The starting design was a nanobody of 119 residues, modelled against a DUF427 domain-containing protein from Alcanivoracaceae. Every structure and every binding effect described here was predicted by computation rather than measured.

Target sequence: MKAIWRGQVIAQSNQTIVLGGHHYFPRATVDERFLVKTSLSGQHRLAGPLYYFDLHSPDGGTLANGAWHAPEAPGELAILADHIAFEASVQVTS

Starting design: QVKLEESGGGLVQAGRSLRLSCAASEHTDGISLMGWFRQAPGKERESVAVIKWDGSKTSYADSVKGRFTISRDNAKKTLYLQMNSLKPEDTAVYYCAALYQSSWTFSSWGQGTQVTVSS

Structure prediction before any mutation:
Amino acid sequence: MKAIWRGQVIAQSNQTIVLGGHHYFPRATVDERFLVKTSLSGQHRLAGPLYYFDLHSPDGGTLANGAWHAPEAPGELAILADHIAFEASVQVTS
Amino acid sequence: QVKLEESGGGLVQAGRSLRLSCAASEHTDGISLMGWFRQAPGKERESVAVIKWDGSKTSYADSVKGRFTISRDNAKKTLYLQMNSLKPEDTAVYYCAALYQSSWTFSSWGQGTQVTVSS
Repeated sequence: MKAIWRGQVIAQSNQTIVLGGHHYFPRATVDERFLVKTSLSGQHRLAGPLYYFDLHSPDGGTLANGAWHAPEAPGELAILADHIAFEASVQVTS
Repeated sequence: QVKLEESGGGLVQAGRSLRLSCAASEHTDGISLMGWFRQAPGKERESVAVIKWDGSKTSYADSVKGRFTISRDNAKKTLYLQMNSLKPEDTAVYYCAALYQSSWTFSSWGQGTQVTVSS
């Protein structure tokens, strides 16, 4: 799987987790140059807090809250703790 | 599912201000976040500003920081976007949206209000 944003591959893995229609990429496979931490969190009923990143391209493009992770996900969802998902404007393809 | 209705859009000259409103009616239980998004012609919809339902935290797109302010009136269940120092690049349809705790992404959307900024 590849995550493509603004014509750039920002993550690539053959070991993504598919949940709720989203591909969760192992964080180690994500190009951290594109990720900017925010102070924003949402709450998911099953996964607990979702923490958001902005996406910043080295070429100056930005996408507010373009990625998230669930580092405190409990129980069966704990596998997501080291994974990142992307919002719909990031193209995910094989 | 929450019903969201935007208002306050219009035609405005660059450098002027607008205030958008979003009335949230019924079924607001379980909302975690609310936000304003915008979509210009031929572009993908983008997040502009997001606020926690309790009002404790906000997030802004870099292109609007210092110019736009998101706020919430708890009693009226109304979300606001104060847009100051408007630029032609801010021209878009503005959408109000809600994220439920049962969802991974924003899942409830208003119909949108047009903001047009002329030079």

Residues are numbered sequentially along each chain, without an antibody numbering scheme. The nanobody lay across a largely stranded surface. Its CDR1 met the target's L40, G42, Q43 and Y52, and its CDR2 met L40 and N65. In CDR3, W104 sat among the target's L19, H22, Y24, H44, A47 and L50. The framework also took part, with S47 hydrogen-bonded to the target's N65 and D62 to its H56.

The first design combined V to Y at position 50 and K to S at position 57, both in CDR2, with S to D at position 102 in CDR3. V50 had rested on the target's L40, while K57 grazed its S39 and S102 its H44 and R45. Relative to the starting design, the replacements weakened the predicted association. No reliable pose emerged, so crowding of L40 by the tyrosine was only one possible cause.

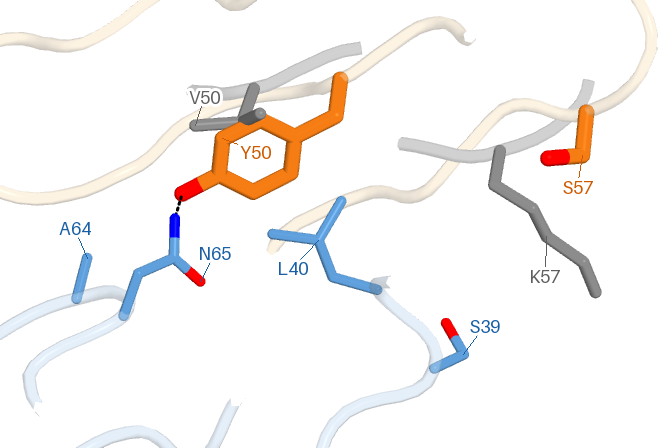
V to Y at position 50 and K to S at position 57 near the target's S39, L40, A64 and N65, with old side chains gray, new ones orange and target residues blue. Throughout, dashed lines are the polar contacts of just the one model drawn; a bond that most other predictions lack is treated as absent in the text.

The next design carried S to N at position 59 in CDR2 and Q to E at position 101 in CDR3. S59 had touched the target's L40 and hydrogen-bonded to N65; Q101 had lain against its Q43 and R45, with a backbone-to-backbone hydrogen bond to R45. The effect on predicted binding was strongly favorable, and this became the running best. N59 kept the serine's contacts, reached the target's T38 and added a hydrogen bond to D54. E101 retained the Q43 contact and the backbone bond. The longer amide, bridging two polar partners, plausibly helped, although neither replacement was tested alone.

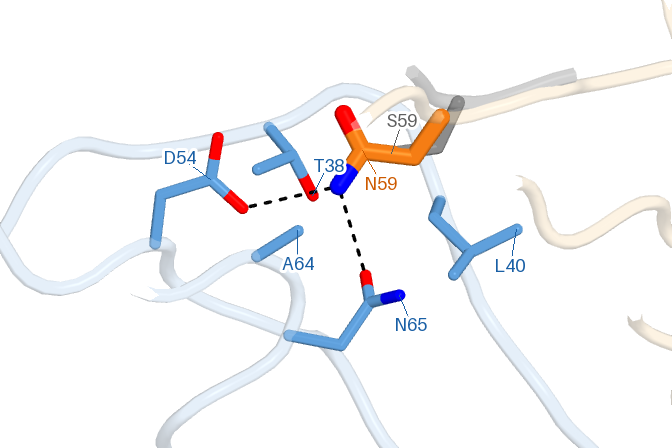
S to N at position 59, with the target's T38, L40, D54 and N65.

L to K at position 99 followed, replacing a CDR3 leucine that only brushed the target's Y52. In the predictions this appeared to boost binding, and it was carried forward. The lysine hydrogen-bonded to the backbone of the target's Q43, suggesting that a long polar side chain could find a partner where leucine had little to do.

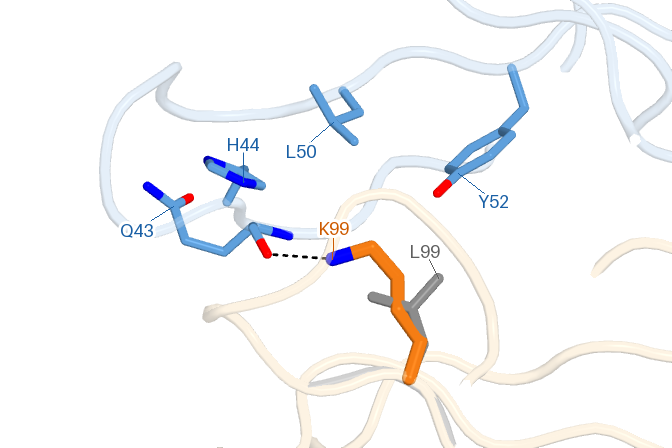
L to K at position 99, with the target's Q43, H44, L50 and Y52.

Another design joined K to V at position 57, E to W at position 101 and W to L at position 104. K57 had skimmed the target's S39 and L40, E101 had held Q43 and R45, and W104 had occupied its pocket, here also reaching the target's L80. Relative to the running best, the modelled association was greatly weakened. The binder could not be placed with confidence. Leucine may have underfilled the pocket, but the other replacements could also have contributed.

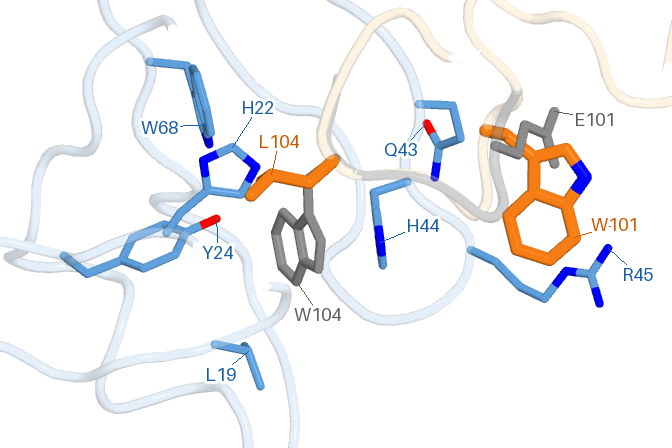
W to L at position 104 and E to W at position 101, laid onto the earlier pose beside the target's H22, Y24, H44 and R45.

K to N at position 52 in CDR2 was then combined with K to Q at position 99 and T to V at position 105 in CDR3. K52 had hydrogen-bonded to the target's S41, K99 to the backbone of Q43, and T105 had leaned on W68. The computed effect on binding was favorable, and all three entered the running best. Q99 now hydrogen-bonded to the target's Y52, V105 kept the W68 contact, and N52 only grazed L40 and S41. The binder's K57 settled against the target's L40, while its E44 left the target's S89. Nonpolar valine may have suited the tryptophan ring better than threonine, though the credit could not be divided.

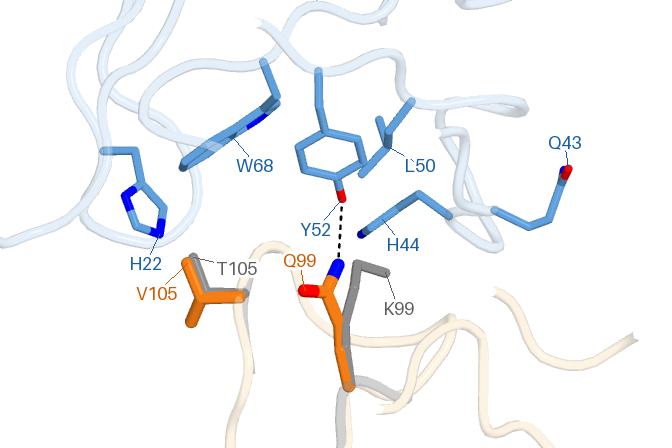
K to Q at position 99 and T to V at position 105, with the target's Q43, Y52 and W68.

S to P at position 103 replaced a CDR3 serine in marginal contact with the target's H44. By the calculation, it appeared to compromise binding severely. The proline did press against the target's H44 and L50, but W104 traded the target's A47 for W68, and V105 lost W68. Proline's ring restricts the backbone, and it probably disturbed how the loop presented these neighbors.

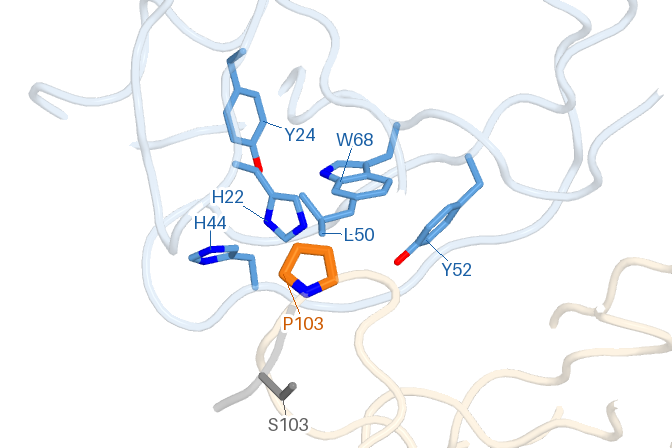
S to P at position 103, with the old binder laid onto the new pose beside the target's H44, L50 and W68.

The next design carried N to A at position 59, E to D at position 101 and S to G at position 102. N59 had bridged the target's D54 and N65, E101 had held Q43 and R45, and S102 had made little contact. Relative to the running best, these sharply weakened the predicted association. A59 touched only the target's L40, and the binder's S47 also lost its bond to N65. G102 remained peripheral, while D101 left Q43 and formed a salt bridge with R45. The lost hydrogen bonds, perhaps with added flexibility from glycine, seemed to outweigh that new charge pair.

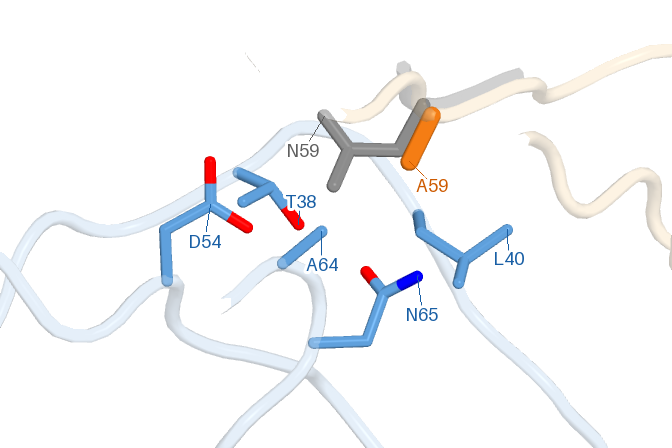
N to A at position 59, with the target's T38, L40, D54 and N65.

N to Y at position 52 was made alone, at a residue lying loosely beside the target's L40 and S41. Its effect on modelled binding was highly detrimental, and no dependable pose was found. A rigid ring may not have fitted where flexible lysine and compact asparagine both had.

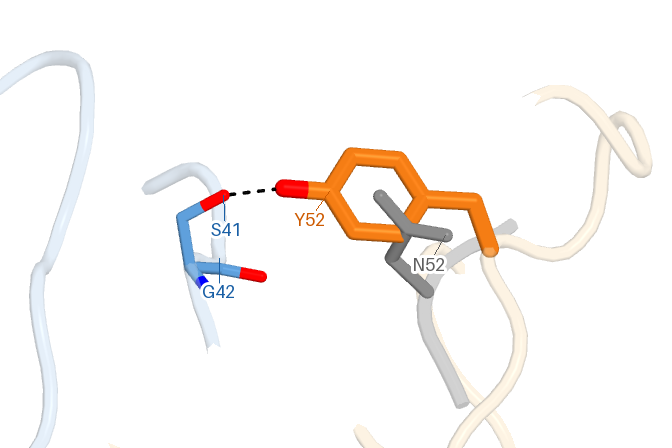
N to Y at position 52, with the target's S41 and G42.

W to I at position 104 exchanged the tryptophan seated between the target's L19, H22, Y24, H44, A47 and L50. According to the prediction, it compromised binding badly. Isoleucine reached only H22, H44 and W68 on the target, and V105 lost its W68 contact. Hydrophobicity alone was apparently insufficient in a pocket that a broad, flat ring could span.

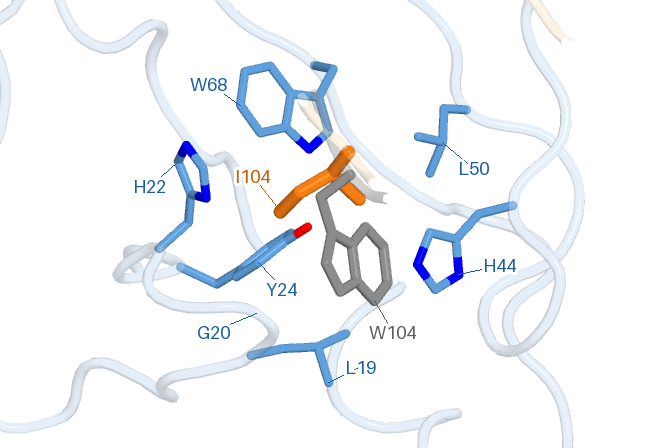
W to I at position 104, with the target's L19, H22, Y24, H44, L50 and W68.

L to G at position 33 in CDR1 was paired with K to W at position 57. L33 had covered the target's G42 and Y52, and K57 had lain along L40. Relative to the running best, the computed association was much weaker, with no trustworthy pose. Stripping away the leucine side chain could have left a gap, although the bulky tryptophan might also have interfered.

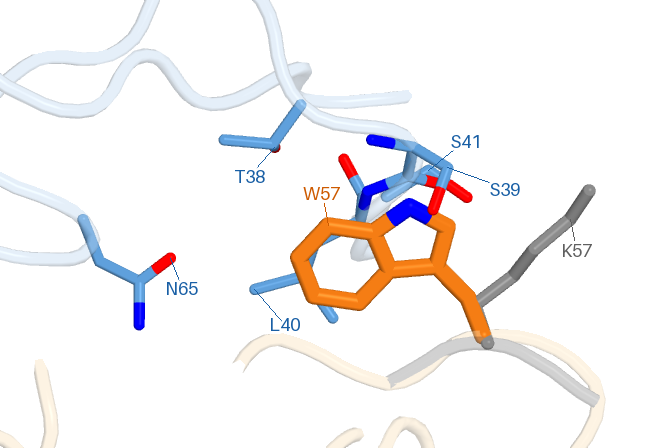
K to W at position 57, laid onto the earlier pose beside the target's S39, L40 and S41.

T to Y at position 58 in CDR2 came with W to K at position 104. T58 had scarcely met the target's S39 and L40, whereas W104 filled its pocket. The predicted effect on binding was strongly detrimental. The backbone of Y58 hydrogen-bonded to the target's S39, and K104 touched H22, Y24, H44, L50 and W68 but missed L19 and A47. The binder's S47, K57 and V105 lost their links to N65, L40 and W68, respectively. A thin, charged chain was probably a poor substitute for the ring.

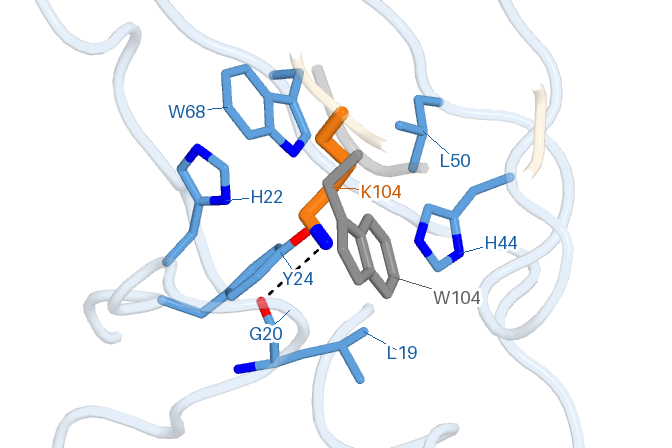
W to K at position 104, with the target's L19, H22, Y24, H44, L50 and W68.

A further design held K to Y at position 57 and T to S at position 58. K57 had rested on the target's L40, with T58 at the fringe of S39 and L40. In the model, the pair appeared to compromise binding. Y57 lay against the target's S39 instead, and S58 stayed marginal, so the cost may have come from leaving the nonpolar leucine.

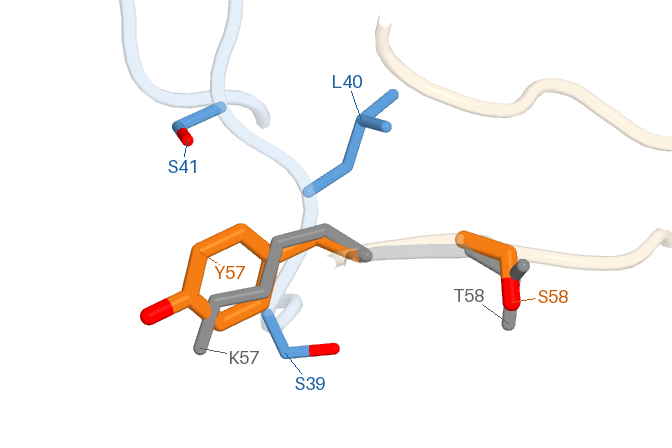
K to Y at position 57 and T to S at position 58, with the target's S39, L40 and S41.

In CDR1, S to Y at position 32 was combined with L to V at position 33. S32 had hydrogen-bonded to the backbone of the target's Q43, and L33 had met G42 and Y52. Relative to the running best, the predicted association weakened greatly, and the pose was left uncertain. Tyrosine may have been too large so near the target's backbone, or valine too short to reach Y52.

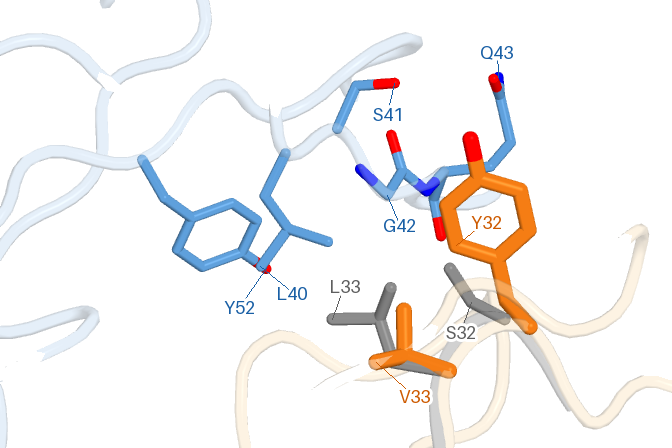
S to Y at position 32 and L to V at position 33, laid onto the earlier pose beside the target's G42, Q43 and Y52.

S to N at position 32 altered only the serine bonded to the target's Q43 backbone. Its computed effect on binding was detrimental. N32 kept the bond and pressed against the target's G42 and Q43, and W104 gained W68, but L33 lost G42 and E101 lost Q43. The larger side chain seemed to gain contact at its neighbors' expense.

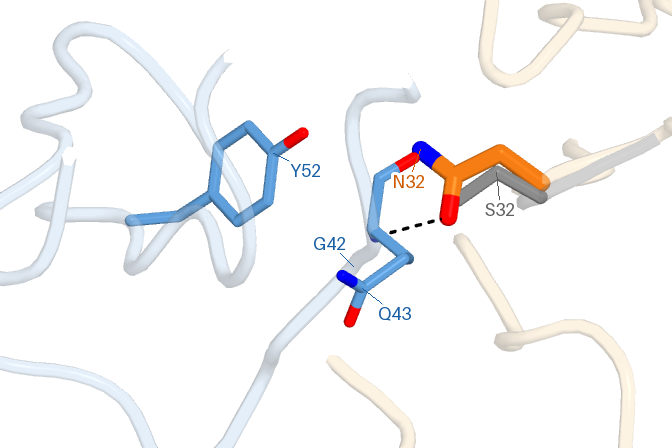
S to N at position 32, with the target's G42, Q43 and Y52.

N to S at position 52 accompanied N to Y at position 59. N52 had only skirted the target's L40 and S41, while N59 touched T38 and L40 and bonded to D54 and N65. The predictions indicated severely compromised binding and gave no reliable pose. Tyrosine was unlikely to reproduce the amide's bridge, although the serine's share remained unknown.

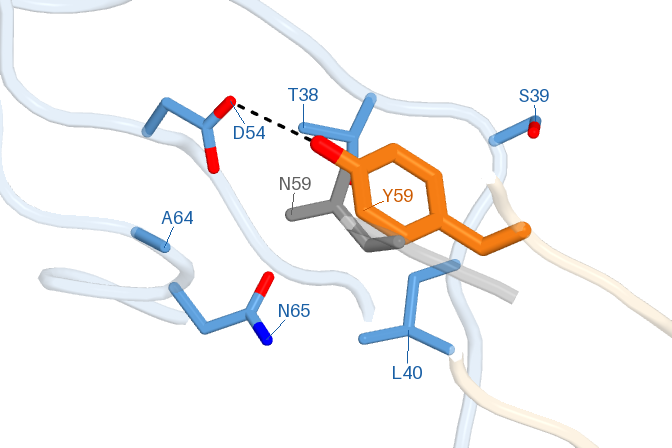
N to Y at position 59, with the target's T38, L40, D54 and N65.

Another CDR3 design combined Q to I at position 99, E to N at position 101 and W to V at position 104. The old residues had engaged, in turn, the target's Y52, its Q43 and R45, and the pocket around H22. Relative to the running best, the modelled association was far weaker. I99 lost the hydrogen bond to Y52, N101 kept only the backbone bond to R45, and V104 reached just H22, L50 and W68. V105 again lost the target's W68. Each replacement gave something up, so the losses may have accumulated.

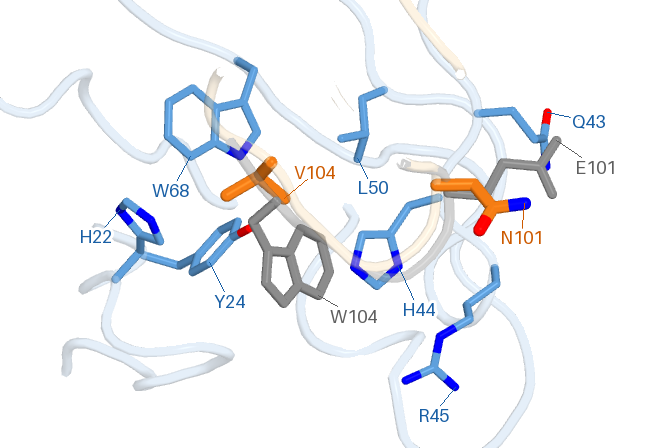
W to V at position 104 and E to N at position 101, with the target's H22, Q43, R45, L50 and W68.

N to F at position 59 was paired with S to R at position 102, replacing the bridge between the target's D54 and N65 and a serine at the edge of its H44 and R45. The effect on predicted binding was highly detrimental. The nanobody adopted a different pose, with F59 against the target's G75, A78 and I79, and R102 loosely near G20 and G21. Lost hydrogen bonds, or repulsion between arginine and the target's R45, could have disfavored the original site.

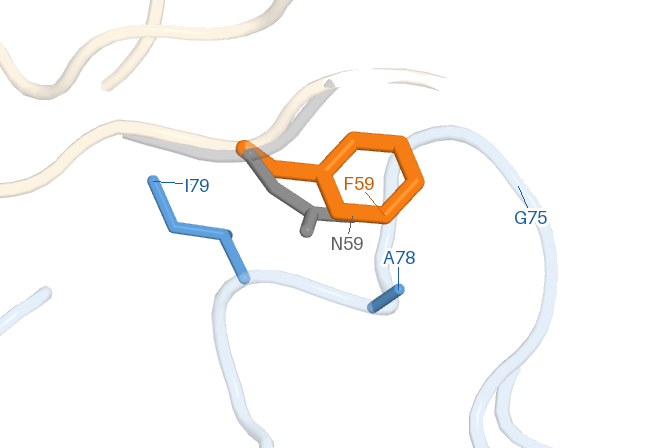
N to F at position 59, with the old binder laid onto the new pose beside the target's G75, A78 and I79.

L to A at position 33 shortened the side chain lying on the target's G42 and Y52. By the calculation, it compromised binding greatly, and no credible pose remained. Together with the glycine and valine designs, this suggested that leucine's reach and nonpolar bulk were needed.

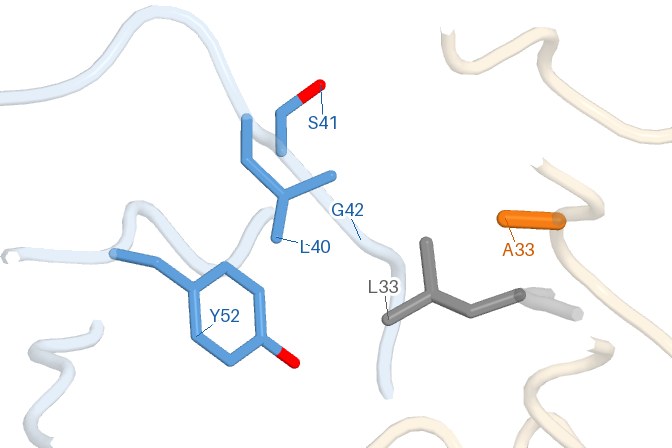
L to A at position 33, with the target's L40, G42 and Y52.

The best design overall was therefore the fifth, which differed from the start by N52, N59, Q99, E101 and V105. It was predicted to bind far better than the starting design, and its interface was modelled with confidence.

Final design: QVKLEESGGGLVQAGRSLRLSCAASEHTDGISLMGWFRQAPGKERESVAVINWDGSKTNYADSVKGRFTISRDNAKKTLYLQMNSLKPEDTAVYYCAAQYESSWVFSSWGQGTQVTVSS

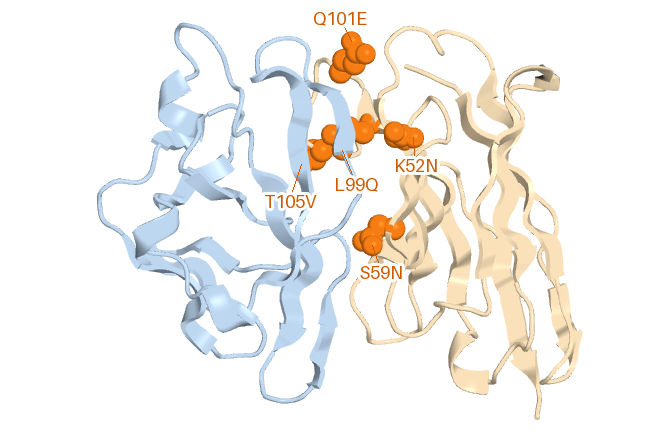
The whole final complex, with the target pale blue, the binder pale orange and the side chains that differ from the start as orange spheres.

For this target, the predictions favored two nonpolar anchors on the binder: tryptophan at position 104, in the pocket around the target's H22, Y24 and H44, and leucine at position 33, over its G42 and Y52. Around them, they favored a small serine at position 32 for the target's Q43 backbone, asparagine at position 59 between its D54 and N65, and a long polar residue at position 99. The best design also placed V50 and K57 on the target's L40, E101 along Q43 and R45, and V105 on W68, although these residues were never varied alone.

The predictions argued against shrinking either anchor, enlarging position 32 and putting proline at position 103. Every design with a new aromatic ring in CDR2 also fared worse, though only position 52 was tested in isolation. New contacts, even a salt bridge, were a poor guide to predicted binding when established ones were lost alongside them.